# A nanobody against a nuclease: design review

The target was a nuclease, an enzyme that cuts nucleic acid; the chain modelled may be only one domain of it. The binder was a nanobody, a single antibody domain of 113 residues. Every structure and every verdict below was computed from a modelled interface, not measured at the bench, so whether any of these designs really binds is unknown.

Target sequence: MRESKIERDFCKYATKSGCIAYKFSSPARRGVPDRLIVCPNGVSFFIEFKNETGNLSVMQLREIQKLRDRGQRVYVCDHKGQAETILDLELTGAV

Starting nanobody sequence: QVQLQESGGGLVQAGGSLRLSCAASGNPGDIPLMGWYRQAPGKEREFVAAINRSGRTIYADSVKGRFTISRDNAKNTVYLQMNSLKPEDTAVYYCASLRGDYWGQGTQVTVSS

Backbone model:
């Protein structure tokens, strides 16, 4: 429930900022991040939402590392201010 | 495993200054994006400032012109210089990697009027 609210609020913010927040899934792979964010000028990144007390599973940690090994930016967020700041930094190139 | 430790918090009169430090340990060599967040009682955690690997900075509007973030890569330390402090700056201040991998435990800043 808390992850759902944070994720929903972020997706609204991303849309207002000119991005598309795709729900990301892979039927053949467990532990992929929650969202792929696609923004103007070739900017894209992955974002995983967790609740305040939740930990990532071993499968999630492994998938995140595989994506990072391939040069992908993957963020793990537990509150909306963090996620909105990340989007702002991505759009300005300050990442 | 990286650990972040804040220091420098305390009680200060309005108009005063404090400097927060965030020391990273446990082989922190490549943390490209570091920042400060704060949380006042009964409020959501909010962004304060961030600095990337090359020293480029960004600030929340409420602190622009008053706060300065910097980093000393040789010491693996990030600083937040807070000037012209106001009672509304009262909060627990957290250092974090903005990737979400690491968070400090927080340091209390209290600004009295």
């Amino acid at each position: 429930m808390r992850e759902s609210k944070i994720e929903r609020d972020f997706c609204k913010y991303a849309t207002k900022s000119g991005c598309i927040a795709y729900k990301f899934s892979s039927p053949a792979r467990r532990g992929v991040p929650d969202r792929l964010i696609v923004c103007p000028n070739g900017v894209s990144f992955f974002i995983e939402f967790k609740n305040e007390t939740g930990n990532l599973s071993v499968m999630q940690l492994r998938e995140i590392q595989k994506l990072r090994d391939r040069g992908q930016r993957v963020y793990v967020c537990d509150h909306k201010g963090q996620a909105e700041t990340i989007l702002d930094l991505e759009l300005t190139g300050a990442v | 495993q990286v650990q972040l430790q804040e220091s420098g918090g305390g009680l200060v009169q309005a108009g005063g200054s404090l400097r927060l430090s965030c020391a990273a340990s446990g082989n922190p060599g490549d943390i490209p994006l570091m920042g400060w967040y704060r949380q006042a009682p009964g409020k959501e955690r909010e962004f304060v400032a961030a600095i990337n690997r090359s020293g480029r900075t960004i600030y929340a509007d409420s602190v622009k012109g008053r706060f300065t973030i910097s980093r000393d890569n040789a010491k693996n330390t990030v600083y937040l210089q807070m000037n012209s402090l106001k009672p509304e700056d009262t909060a627990v201040y957290y250092c974090a990697s903005l990737r979400g991998d690491y968070w400090g435990q927080g340091t209390q800043v209290t600004v009295s009027s």

Both chains are numbered sequentially, so binder positions do not follow an antibody numbering scheme.

The site on the target combined a helical face (R68, Q82, T85, I86, D88, L89, T92), a strand edge (V74, Y75, V76) and loops (D78, H79, G93, A94, V95). It was largely greasy, with charge at R68 and D78 and exposed backbone around T92 to V95.

In the starting model, binder L33 in CDR1 sat against target L89 and V95. In CDR2, R56 hydrogen-bonded to the backbone of T92 and I58 rested on L89. In CDR3, D101 formed a salt bridge with target R68, while R99 lay close to that same arginine and shared a backbone-to-backbone hydrogen bond with V76. Framework residue R45 paired with target D78. Each trial below altered the best design so far.

## Trial 1: R56L + D101E

This pair scored below the starting design and was not kept. R56 had bonded to the T92 backbone and touched A94, and D101 had paired with target R68; neither replacement could be placed with confidence. Leucine cannot hydrogen-bond through its side chain, which may have contributed, but the two mutations were not separated.

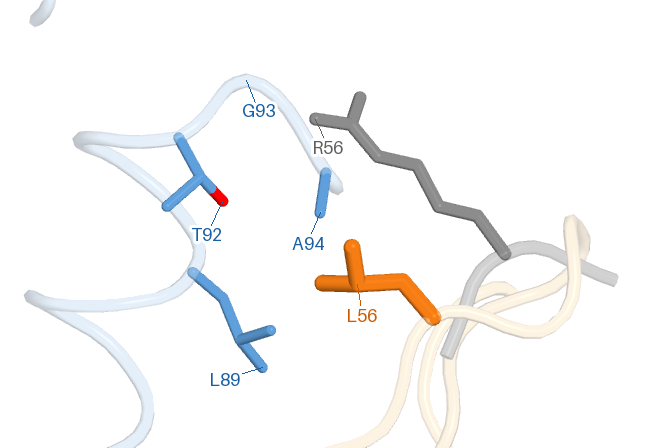
Close-up of R56L near target residues L89, T92, G93 and A94, with the old side chain gray, the new one orange and the target's residues blue. Dashes in these pictures mark polar contacts in a single prediction; the description keeps to bonds found in a majority of the models.

## Trial 2: G100Y + D101E

The modelled interface deteriorated sharply, so the start remained the best design so far. G100 had only grazed target V76 and Q82, beside the salt bridge from D101 to R68. The model settled on no reliable position for either new side chain. A large ring where there had been none may have crowded the loop, though D101E changed alongside it.

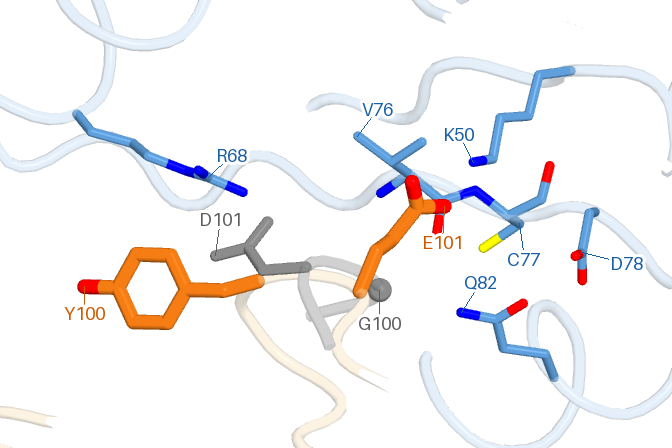
Close-up of G100Y and D101E, laid onto the earlier design's pose, near target residues R68, V76, D78 and Q82.

## Trial 3: D101N

Alone, this mutation was predicted to weaken binding, and it was dropped. D101 had offered a negative charge to target R68. Asparagine is similar in size but neutral, so the lost charge pairing is the likeliest reason, although N101 itself was not confidently placed.

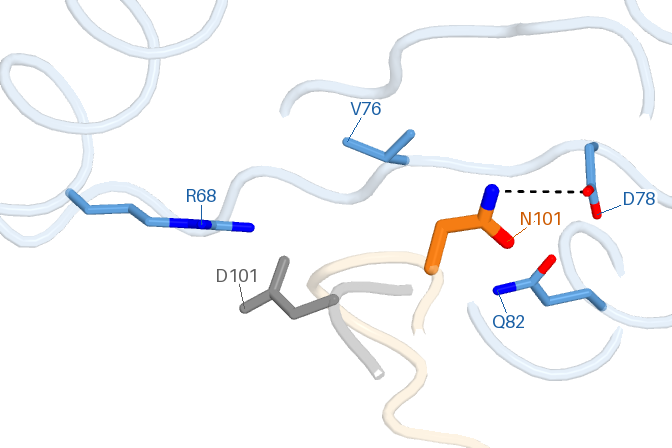
Close-up of D101N near target residues R68, V76, D78 and Q82.

## Trial 4: L98I + G100I

The double mutant scored far below the best design so far and was set aside. L98 had lightly touched target Y75, Q82, T85, I86 and L89, and G100 had lightly touched V76 and Q82. Neither isoleucine had a dependable modelled position. Added bulk at position 100 may have disturbed the loop, but the pair cannot be untangled.

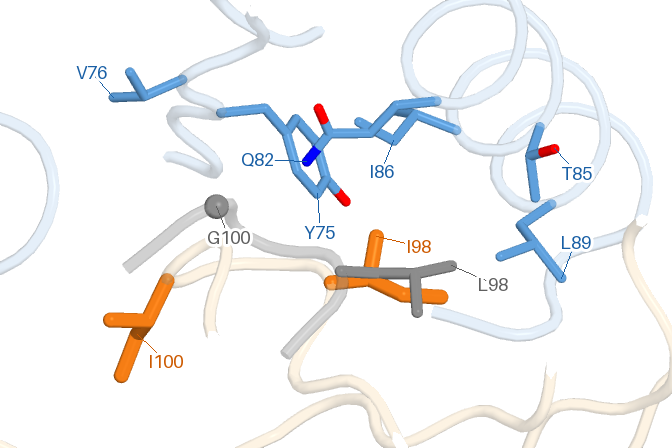
Close-up of L98I and G100I near target residues Y75, V76, Q82, T85, I86 and L89.

## Trial 5: A50S + I58F

Here the modelled interface improved, and the pair was carried forward. I58 had rested on target L89 alone; F58 reached D88, L89, T92 and A94, as a larger aromatic side chain plausibly could. S50 made the same faint contact with L89 as A50 had. Nearby, N52 now lay against V95, and R56 gained a hydrogen bond to the G93 backbone. The gain belongs to the pair, since neither mutation was tried alone.

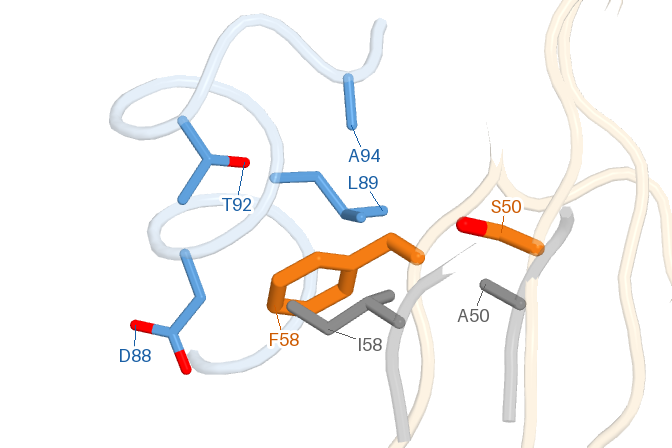
Close-up of I58F and A50S near target residues D88, L89, T92 and A94.

## Trial 6: R56Y + G100K

Against the new best, this pair was predicted to weaken binding greatly, and it was rejected. R56 had bonded to the backbone of T92 and G93 and covered G93 and A94; G100 had skimmed V76 and Q82. Neither replacement was modelled reliably. Lysine brought extra positive charge to a region that already held target R68, a possible but unproven cost.

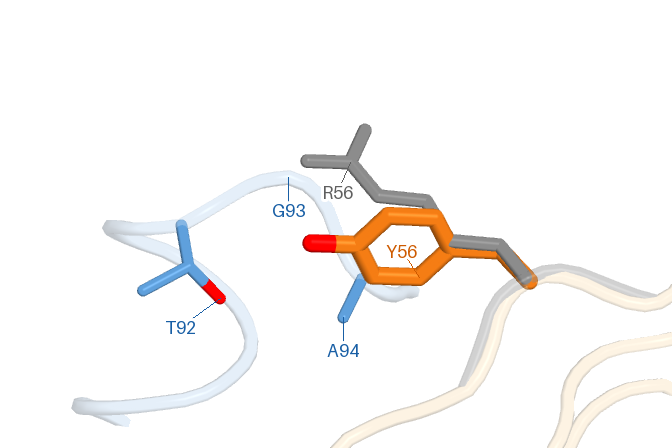
Close-up of R56Y, laid onto the earlier design's pose, near target residues T92, G93 and A94.

## Trial 7: R56Y

By itself, this mutation still scored below the best design so far, and R56 stayed. Y56 kept contact with target A94 but lost the hydrogen bonds to the T92 and G93 backbone, which probably explains the drop. The fall was smaller than when G100K accompanied the same mutation, which suggests that K100 did harm of its own.

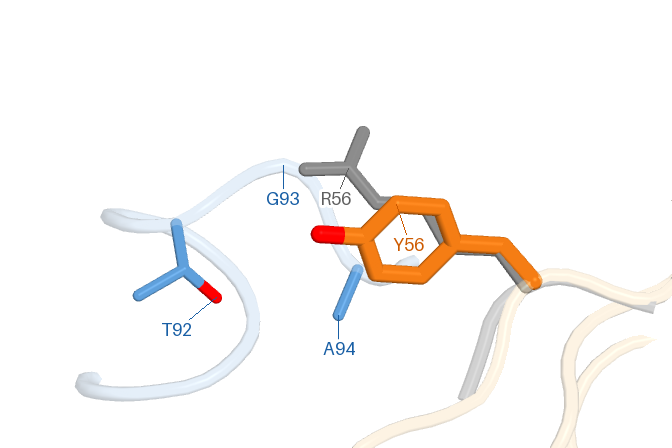
Close-up of R56Y near target residues T92, G93 and A94.

## Trial 8: N52F + D101Y

The modelled interface became much worse, and neither mutation was retained. N52 had hydrogen-bonded to the V95 backbone and packed against that residue, while D101 held its salt bridge with target R68. Neither aromatic replacement found a trustworthy position. The pair gave up a small polar group and a negative charge, and either loss could have mattered.

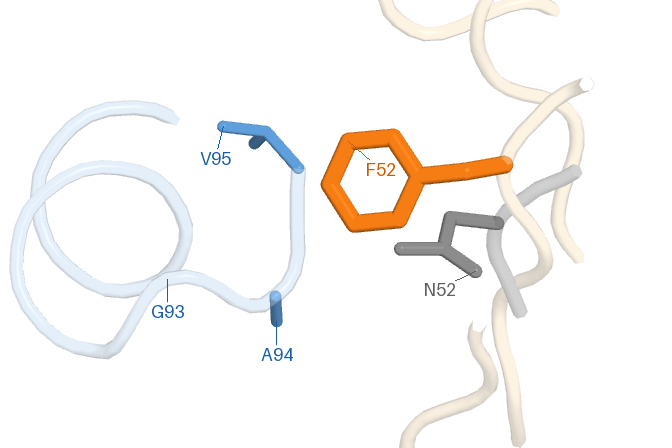
Close-up of N52F near target residues G93, A94 and V95.

## Trial 9: N52L

This single mutation also scored far below the best design so far, so N52 was kept. Leucine is not much larger than asparagine, but its side chain cannot hydrogen-bond to the V95 backbone. That loss is the simplest inference, with the caution that L52 could not be placed confidently.

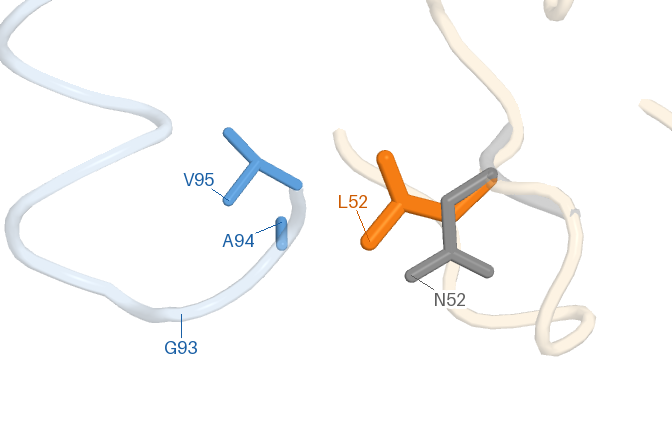
Close-up of N52L, laid onto the earlier design's pose, near target residues G93, A94 and V95.

## Trial 10: L98F + D101E

Binding was predicted to weaken greatly, and the design was discarded. Yet F98 pressed on target L89, where L98 had made only light contacts, and E101 preserved the salt bridge with R68. Elsewhere, R56 lost its contact with G93, F58 with D88 and R99 with Y75. Those modest losses do not clearly account for so large a fall.

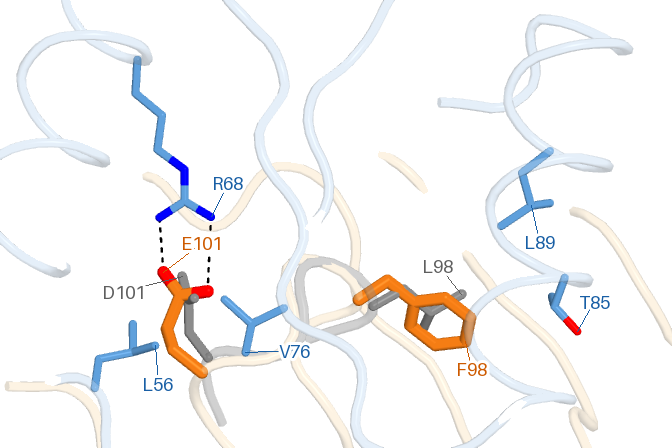
Close-up of L98F and D101E near target residues L56, R68, V76, T85 and L89.

## Trial 11: R56I + G100K

This pair fell far below the best design so far and went no further. Isoleucine could not replace the hydrogen bonds from R56 to the T92 and G93 backbone, and the model was unsure of both new side chains. Losing that polar group probably hurt, while K100 remained a second suspect.

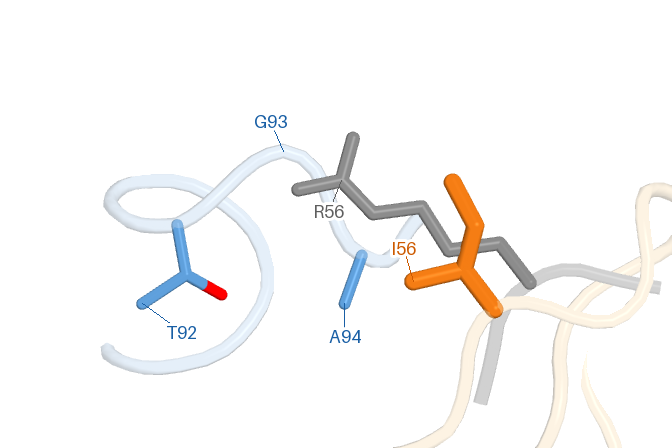
Close-up of R56I near target residues T92, G93 and A94.

## Trial 12: L98I + D101T

The score was essentially unchanged, and the existing best was retained. I98 kept the light contacts of L98 with target Y75, I86 and L89. T101 gave up the salt bridge with R68 but rested on V76. R99 moved from R68 to R73, and R45 lost its salt bridge with D78. The contacts do not show why losing two salt bridges cost so little.

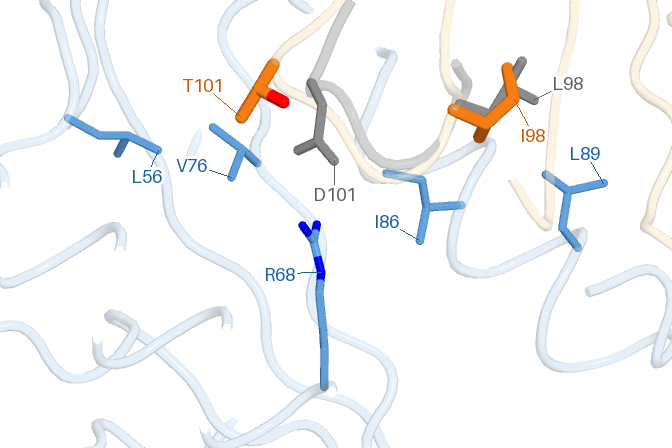
Close-up of D101T and L98I near target residues L56, R68, V76, I86 and L89.

## Trial 13: L33S

This mutation was predicted to strengthen binding and became part of the best design so far. L33 had packed against target V95, which S33 only brushed. Meanwhile L98 settled firmly on Y75, L89 and V95, perhaps because the smaller serine left it more room. That came despite lost contacts from R56 to G93, F58 to D88 and R99 to Y75.

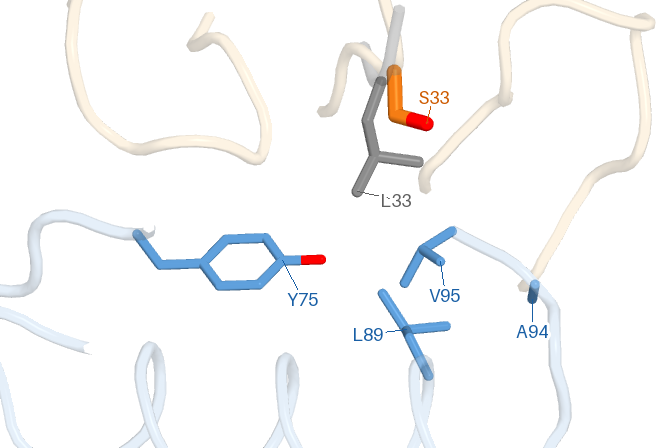
Close-up of L33S near target residues Y75, L89, A94 and V95.

## Trial 14: L98I + G100S

The pair scored far below the updated best and was not adopted. I98 touched target I86 and L89 but gave up Y75 and V95. S100 gained hydrogen bonds to Q82 and the V76 backbone, while R56 lost its bond to the G93 backbone. On contacts alone, so steep a decline remains unexplained.

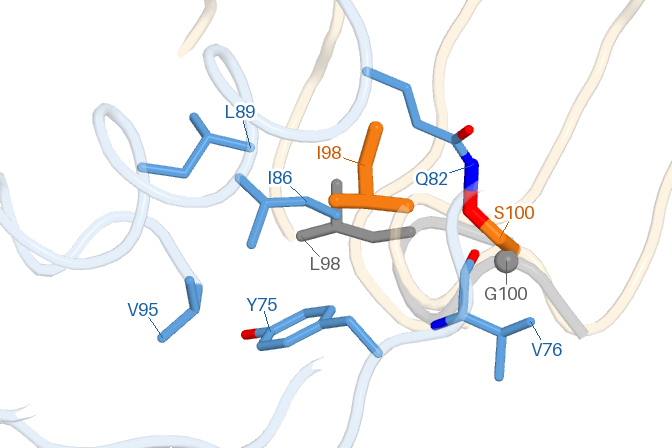
Close-up of L98I and G100S near target residues Y75, V76, Q82, I86, L89 and V95.

## Trial 15: L98F

Tested alone, this mutation made the modelled interface much worse, and L98 was kept. Leucine had been nestled against target Y75, L89 and V95; phenylalanine had no reliable position there. Its bulkier, rigid ring may not have suited the space.

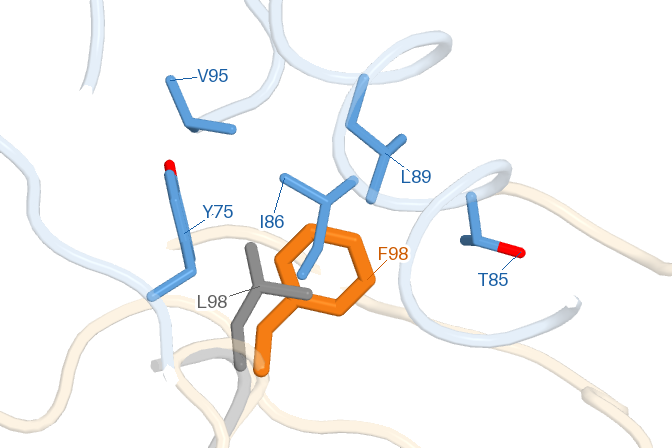
Close-up of L98F near target residues Y75, T85, I86, L89 and V95.

## Trial 16: F58Y + L98M

The design scored above its predecessor, and both mutations were carried forward. Y58 kept the contact with target L89. M98 touched Y75, T85, I86 and L89 only lightly, where L98 had packed more closely. The listed contacts therefore do not explain the gain, nor show which mutation produced it.

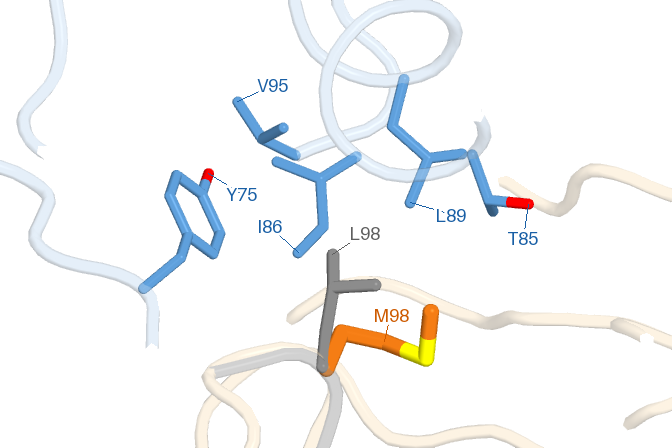
Close-up of L98M near target residues Y75, T85, I86, L89 and V95.

## Trial 17: Y58F + R99K

This combination was predicted to weaken binding severely, and the previous best stood. F58 still packed on target L89 and also reached D88. K99 kept every contact listed for R99: its closeness to R68, and the backbone-to-backbone hydrogen bond with V76. Nothing in those contacts explains the result, and the mutations were not separated.

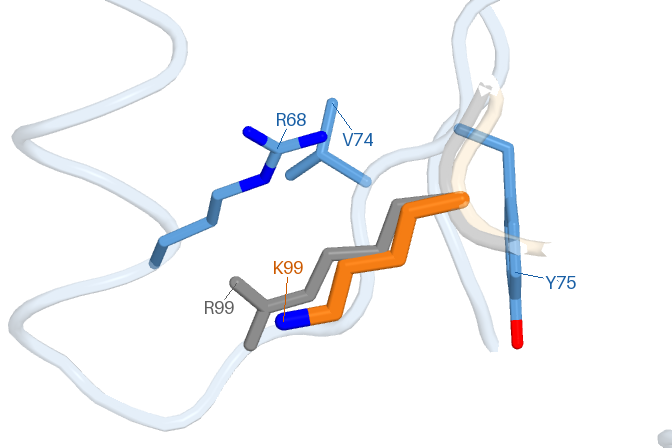
Close-up of R99K near target residues R68, V74 and Y75.

## The best design overall

The best design came from trial 16 and carried L33S, A50S, I58Y and L98M relative to the start. It scored far above the starting design, and its interface was modelled with confidence.

Final nanobody sequence: QVQLQESGGGLVQAGGSLRLSCAASGNPGDIPSMGWYRQAPGKEREFVASINRSGRTYYADSVKGRFTISRDNAKNTVYLQMNSLKPEDTAVYYCASMRGDYWGQGTQVTVSS

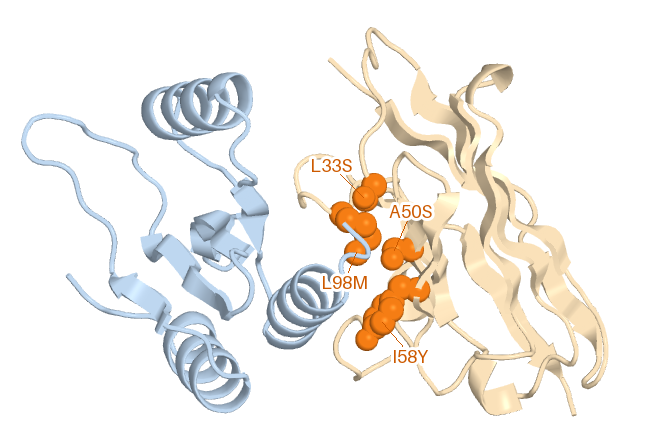
The whole final complex, with the target in pale blue, the binder in pale orange and the side chains that differ from the start as orange spheres.

## What this target wants from a binder

The predictions favor a polar CDR2 over the T92 to V95 stretch. Position 52 wants a small side chain that can hydrogen-bond to the V95 backbone, as asparagine does; leucine alone was much worse. Position 56 wants arginine, which reaches the T92 backbone; tyrosine alone was worse, and leucine and isoleucine failed in company.

Against L89, position 58 favors an aromatic side chain, with tyrosine in the best design, though each change there came with another. Position 33 favors small serine over leucine. Position 98 favors a flexible, greasy side chain: methionine is in the best design, phenylalanine failed alone, and isoleucine gave mixed results in pairs.

Near target R68, aspartate at 101 is the safest choice. Asparagine alone was worse, but threonine paired with L98I held level, so the salt bridge helps without being strictly essential. Glycine at 100 is best left alone: every replacement came in a pair that scored far worse, and lysine appeared harmful in its own right. Arginine at 99 should also stay, with the doubt that lysine was tried only beside Y58F.

In the framework, Y37, E44, R45 and F47 support the interface through Q82, H79, D78 and T85. They were never varied, so keeping them is a precaution, not a tested lesson.